# Fitting a helical minibinder to a bacterial ester cyclase

This site on a bacterial ester cyclase poses a problem of mixed chemistry. Greasy side chains on its strands, helices and loops lie beside glutamines, acidic groups and backbone atoms that need polar partners. A binder has to cover the former without cutting the latter off from hydrogen bonds.

The target sequence is: MLTEQNKALVLQFYKAFDDRQIDRALDLLAPNFIAHMAGMPKALDGEEFKQFGMAFYLAFSQGQHNFDEVIVSGDRVVTCGTFTATHLGEFQGLPPTGKQISLSIMHIDRIEDGKIVEHWGQGDALGLMQQLGVIFLPGPKLLPHILKGVASKLFKKSD

The starting binder, 64 residues with two main helices, is: MDFEKLTPRQQVAYIAAQINLEGVRKLVDKLPDSGSEEILRVKEFARRMAESYVANFEAVLRSD

Structure prediction before any mutation:
Amino acid sequence: MLTEQNKALVLQFYKAFDDRQIDRALDLLAPNFIAHMAGMPKALDGEEFKQFGMAFYLAFSQGQHNFDEVIVSGDRVVTCGTFTATHLGEFQGLPPTGKQISLSIMHIDRIEDGKIVEHWGQGDALGLMQQLGVIFLPGPKLLPHILKGVASKLFKKSD
Amino acid sequence: MDFEKLTPRQQVAYIAAQINLEGVRKLVDKLPDSGSEEILRVKEFARRMAESYVANFEAVLRSD
């Protein structure tokens, strides 16, 4: 049935990533594939999504999607569960910590003509950094505002 | 909540929590338009995700 075919397709996609068979996962994407990732203002195309996935899986060894819910409705498959891995590679400038992570995840994948055409994904960047034992620091854009606040507190009384 | 009264560390955690909450809200908006028990379970999963984001932020507030 089409419902079972779409479900199998999406599960095959995540399993291919978990097995580090990135090219097999990408073969399941349509040429016009786009991904909406939480915290990113711009959708990713297939090549950008490939680069994101490769970088992530290099940093997080033995990554595994463990789904509690897999639901098919029309042309969409919804997956909910937990992603587990071990932080054994560099991630966004952070040296490997060796820590095991467990993140709540949720995805929606839209299928057209036997290919994944659109992906919505939700992870937990703050929860990830907390599990890695990282003090969450502002990026360069926010740092001047934070430094002003600290300096003001140290040298001036509040009105 | 008064953002200007948070410490720098708390300000970063607040922004991250808002990004996470908006992300899960947008994802719930994309769920199939169905009142099925399956979709209701997924919505409950999303609520638990949002609750964890708030709890993580509250943990930062408590770690002074």

All structures and binding effects here are computed, and none has been tested by experiment. Each variant is built on and compared with the reference, meaning the best design so far. Every substitution is in the binder.

## A46N and M49K

Problem: In the binder's second helix, A46 grazes target M106, while M49 packs against target S104, I105, M106 and Q122. What happens to predicted affinity when A46N and M49K are introduced?

Solution: Predicted affinity falls sharply, and the variant has no reliable pose. Burying a lysine charge against the strands could be costly, but the asparagine may also contribute. The starting design remains the reference.

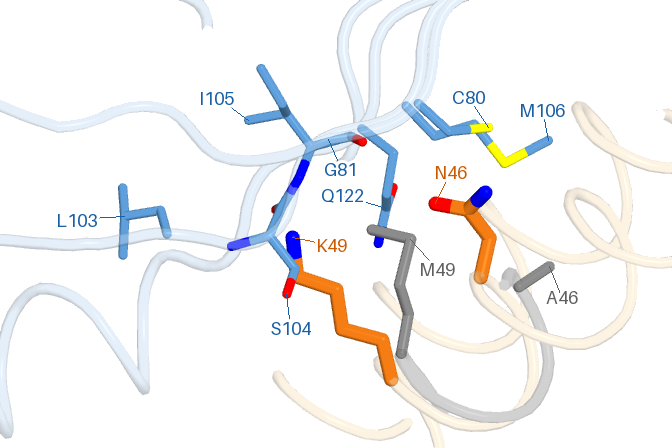
M49K and A46N are laid onto the earlier pose near target S104, I105 and M106, with old side chains gray, new ones orange and target residues blue. These views use one predicted model apiece and draw its polar contacts as dashes; the description keeps to bonds found in a majority of the models.

## V24I

Problem: V24, in the binder's first helix, only brushes target Q122. Is the V24I variant predicted to be the better binder?

Solution: Yes, it is predicted better and becomes the reference. The pose shifts, and I24 packs against Q122 and forms a backbone hydrogen bond with it. Binder N20 also gains a hydrogen bond to the target A125 backbone. The extra carbon probably fills space that valine leaves open.

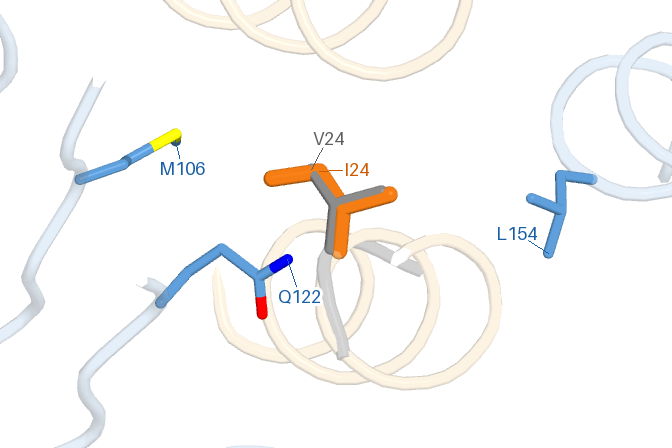
V24I is shown near target M106 and Q122, with the old binder laid onto the new pose.

## N20D and F45H

Problem: Binder N20 hydrogen-bonds with target Q122, D124 and A125, while F45 rests on target C80 and G81. Do N20D and F45H together strengthen, weaken or preserve predicted binding?

Solution: They strengthen it, by this estimate, and both carry forward. In a shifted pose, D20 hydrogen-bonds to the backbone of target A125 and L126, though it lies near the like charge of D124. H45 keeps the old packing, adds target M106 and hydrogen-bonds to the I105 backbone. Pairing with backbone groups may explain the gain, but neither substitution is tested alone.

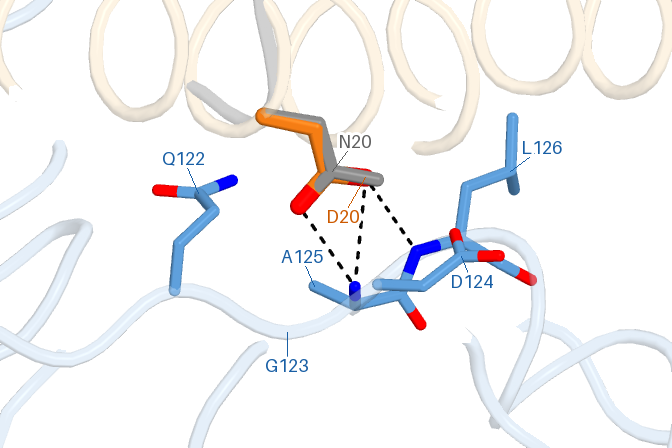
N20D is shown beside target D124, A125 and L126, with the old binder laid onto the new pose.

## I39V

Problem: I39, in the binder's second helix, packs against target I71. What is the net predicted effect of I39V?

Solution: No net effect is predicted, so the reference stands. The shorter valine hardly reaches I71, which suggests that this contact contributes little.

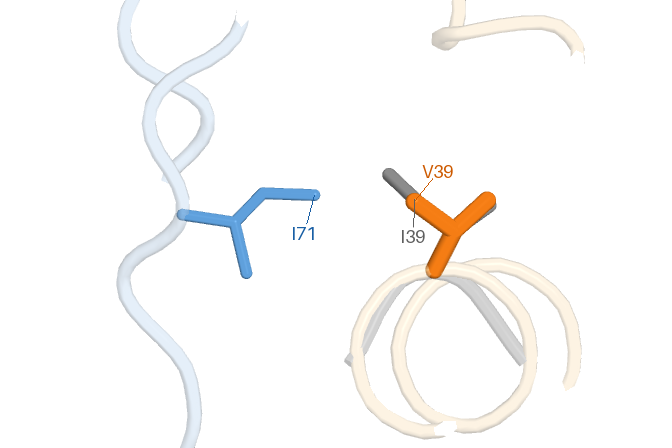
I39V is shown beside target I71.

## A16I and K30L

Problem: Binder A16 touches target L126, while K30 lies against target W120 and makes a backbone hydrogen bond with R76. What happens to predicted affinity with A16I and K30L?

Solution: Predicted affinity rises, and this variant becomes the reference. I16 spreads across target A125, L126 and M129. L30 gives up the R76 bond but packs against I108 as well as W120. Both place hydrocarbon on greasy surfaces, a plausible source of the gain, though their shares are unknown.

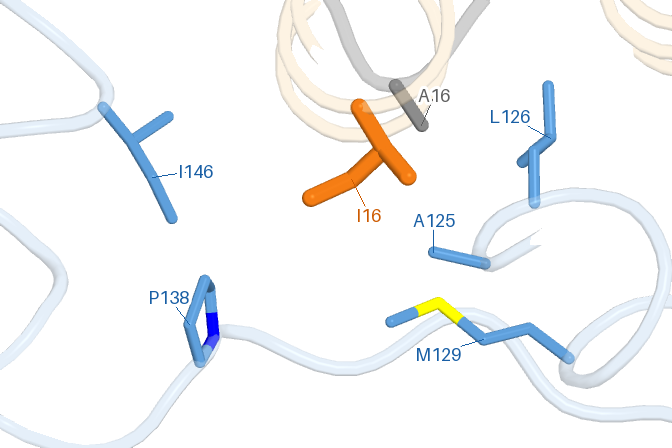
A16I is shown against target A125, L126 and M129.

## D20G

Problem: Binder D20 hydrogen-bonds to the backbone of target A125 and L126, close to the acidic D124. Is the D20G variant predicted to bind better?

Solution: No, it is predicted comparable, and D20 stays. Glycine retains only the backbone hydrogen bond with target Q122. Relief from charge repulsion may offset the lost bonds. Either way, aspartate appears dispensable in this background.

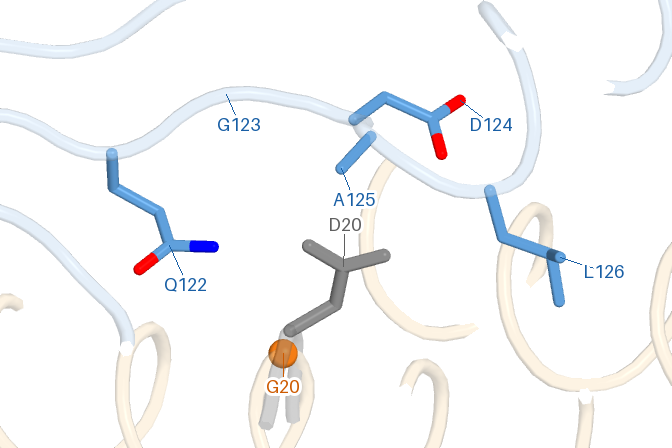
D20G is shown beside the target stretch from Q122 to L126.

## A59S

Problem: A59, near the end of the binder's second helix, grazes target Q130. By the computed estimate, does A59S strengthen, weaken or preserve binding?

Solution: It preserves predicted binding, and the reference is kept. Serine is just as marginal a contact for Q130, so its hydroxyl probably has little to offer here.

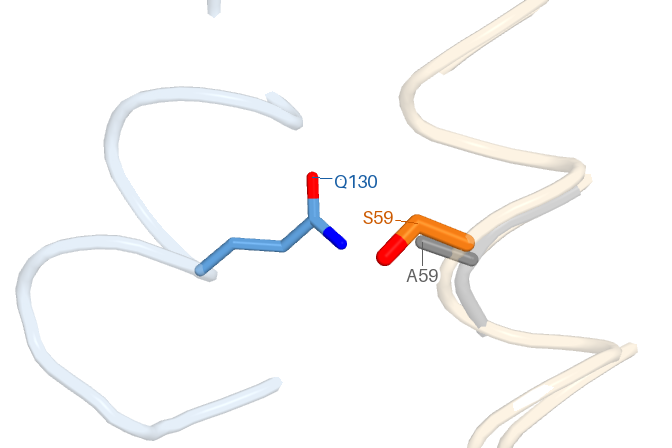
A59S is shown near target Q130.

## Y14E and D20Y

Problem: Binder Y14 lightly touches target V150 and L154, while D20 bonds to the backbone of target A125 and L126. What is the net predicted effect of Y14E with D20Y?

Solution: A large net loss is predicted, and neither is kept. E14 makes no stable target contact. Y20 packs against target A38, G39 and A125 but loses the aspartate's hydrogen bonds. Since glycine is tolerated here, missing side-chain bonds alone are an unlikely cause. The bulky ring, the change at position 14, or both may be responsible.

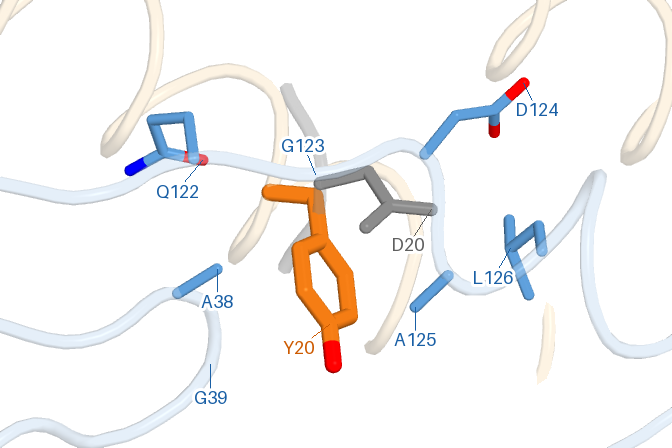
D20Y is shown among target A38, G39 and A125.

## P8R and D20G

Problem: Binder P8 has no lasting target contact, whereas D20 sits against target D124 and A125. What happens to predicted affinity when P8R accompanies D20G?

Solution: Predicted affinity holds steady, leaving the reference in place. R8 finds no partner, and G20 again keeps only its backbone bond with target Q122. The result matches D20G alone, so position 8 seems to lie outside the interface.

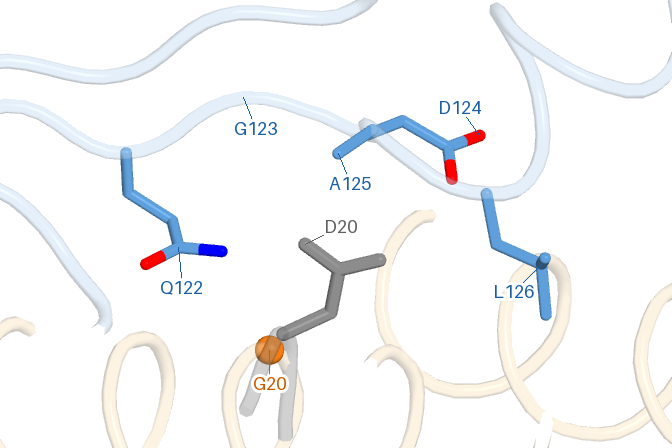
D20G is shown near target Q122, D124 and A125.

## E38T and I39V

Problem: In the reference, binder E38 packs against target I71, and I39 only skims it. Is the variant with E38T and I39V predicted to be better?

Solution: No, it is predicted comparable and is set aside. T38 and V39 both pack against I71. This edge of the site apparently accepts smaller side chains without rewarding them.

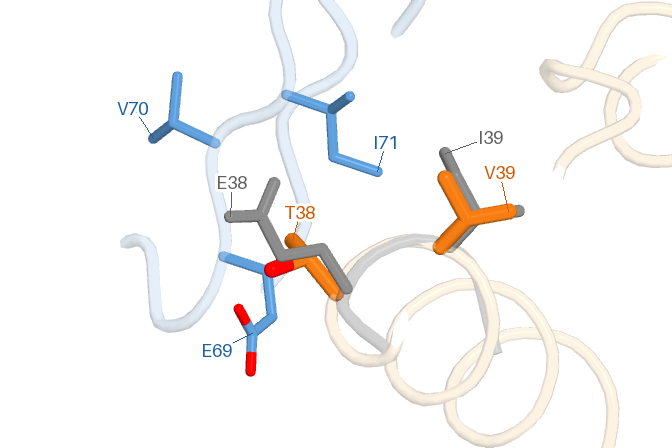
E38T and I39V are shown near target I71, with the old binder laid onto the new pose.

## A59Y and V60S

Problem: Binder A59 makes glancing contact with target Q130, and V60 packs against it. Are A59Y and V60S expected to strengthen, weaken or preserve binding?

Solution: They preserve it, by this estimate, and the reference stands. Both new residues merely brush Q130. Even tyrosine finds no substantial contact, suggesting that this helix end matters little.

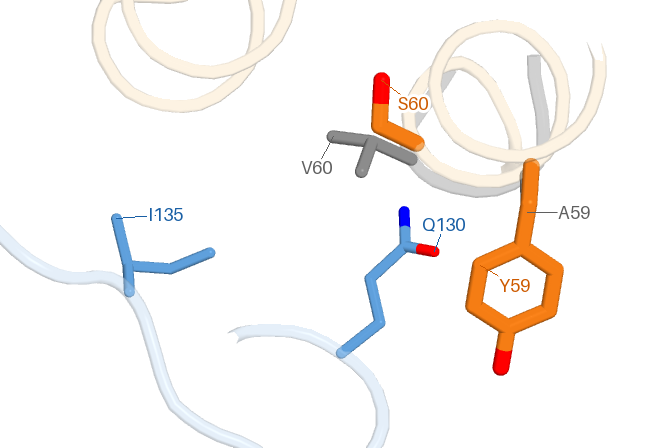
V60S and A59Y are shown near target Q130 and I135.

## D20M and M49S

Problem: Binder D20 bonds to the backbone of target A125 and L126, while M49 covers target S104, I105, M106 and Q122. What is the net predicted effect of D20M with M49S?

Solution: The prediction is a large net loss, so both are dropped. The pose shifts, and M20 packs against target A38 and A125 without the aspartate's side-chain bonds. S49 hydrogen-bonds to S104 but loses methionine's broad packing. An underfilled strand surface is a likely cost, although bulk at position 20 may also hurt.

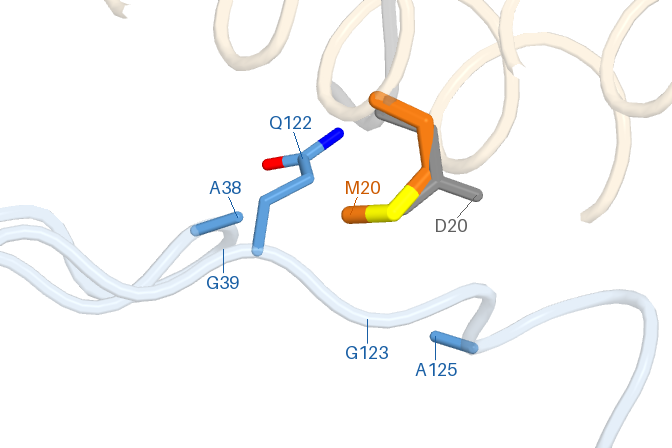
D20M is shown near target A38, Q122 and A125, with the old binder laid onto the new pose.

## A13S and I16V

Problem: Binder A13 touches target L126, and I16 packs against target A125, L126 and M129. What happens to predicted affinity with A13S and I16V?

Solution: Predicted affinity is essentially unchanged, and so is the reference. Both new residues keep the same partners. Valine seems large enough to cover this greasy patch.

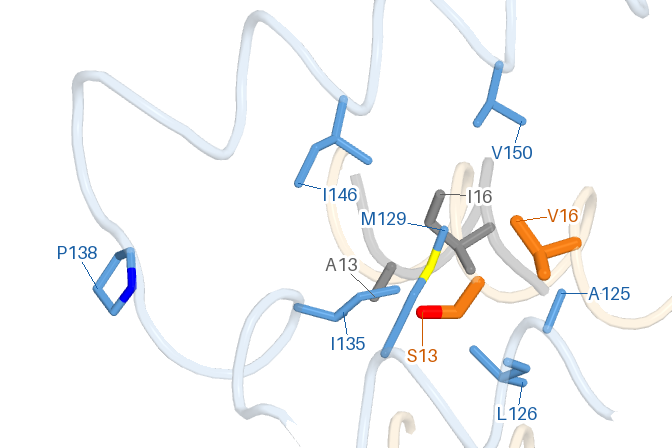
I16V and A13S are shown near target A125, L126 and M129.

## E38I and M49H

Problem: Binder E38 lies against target I71, and M49 spans target S104, I105, M106 and Q122. Is the variant with E38I and M49H predicted to bind better?

Solution: No, it is predicted far worse and is discarded. I38 still packs against I71, but H49 reaches only S104 and I105, and binder L31 loses target V78 and M106. A rigid, polar ring may fit less well than flexible methionine. Every variant replacing M49 fares badly in the predictions, though each carries a second substitution.

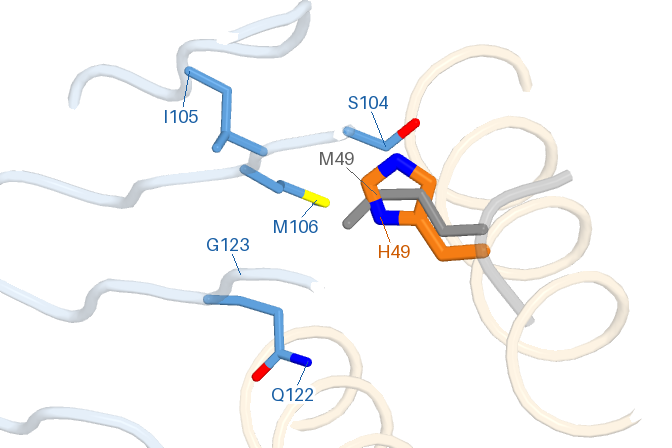
M49H is shown near target S104, I105, M106 and Q122.

## I19K

Problem: I19, in the binder's first helix, packs against target I146. Does I19K strengthen, weaken or preserve modelled binding?

Solution: It preserves it, by this estimate, and I19 stays. The pose shifts, and lysine leaves I146 and just grazes target G39. The contacts do not explain why the lost packing costs so little.

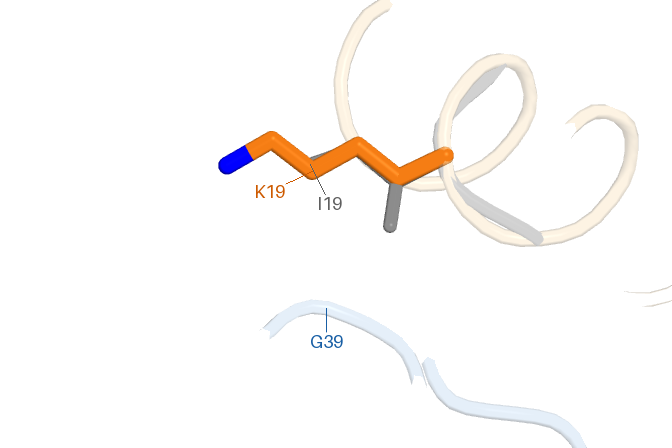
I19K is shown near target G39, with the old binder laid onto the new pose.

## R9W and R25E

Problem: Binder R9 packs against target I135, while R25 sits near the like charge of target K153. What is the net predicted effect of R9W with R25E?

Solution: No net effect is predicted, and neither carries forward. W9 also packs against I135, and E25 forms no steady contact. Any relief from repulsion may be small, or offset as binder V12 and I19 lose packing.

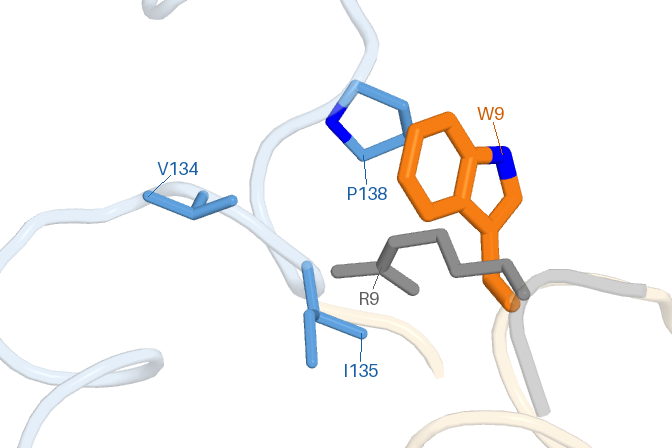
R9W is shown near target V134, I135 and P138.

## R41A

Problem: Binder R41 packs against target E69 and forms a salt bridge with it. What happens to predicted affinity when R41A is introduced?

Solution: Predicted affinity holds steady, and the reference is retained. Alanine still touches E69, without the salt bridge. Water may compete well enough for these charges that pairing them gains little.

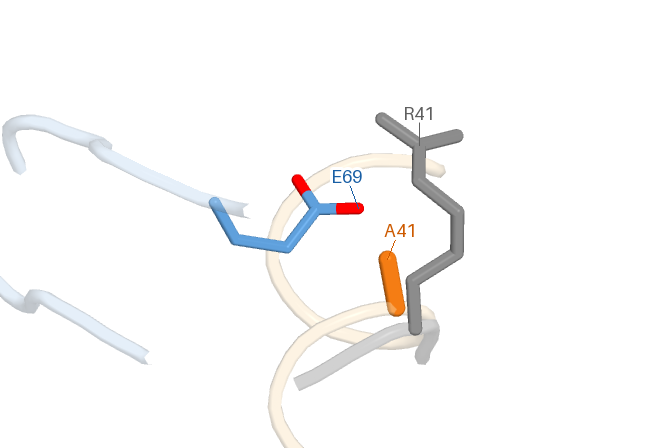
R41A is shown beside target E69.

## The resulting design

The best design carries A16I, N20D, V24I, K30L and F45H. It is predicted to bind far better than the start, with a confidently modelled interface.

Its sequence is: MDFEKLTPRQQVAYIIAQIDLEGIRKLVDLLPDSGSEEILRVKEHARRMAESYVANFEAVLRSD

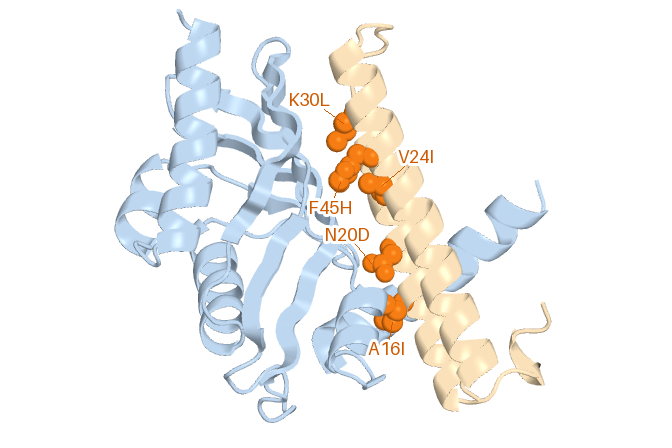
The final complex shows the target in pale blue and the binder in pale orange, with side chains that differ from the start as orange spheres.

## What this target wants from a binder

The predictions favor hydrophobic coverage of the target's strands. Binder I24, L27, L30, L31, V42 and M49 cover the surface around target V78, M106, I108, W120 and Q122, and I24 is the only substitution shown to help on its own. At binder position 16, isoleucine or valine suits the target's L126 and M129 patch.

Polar groups appear to fit where they meet target backbone, as binder H45 does at G81 and I105, and Y53 at G123. Position 20 accepts aspartate or glycine. Binder positions 8, 39, 41, 59 and 60 tolerate the changes tried, with no predicted gain.

The predictions argue against polar or charged replacements for binder M49 and against bulky residues at position 20, although both warnings rest on paired substitutions.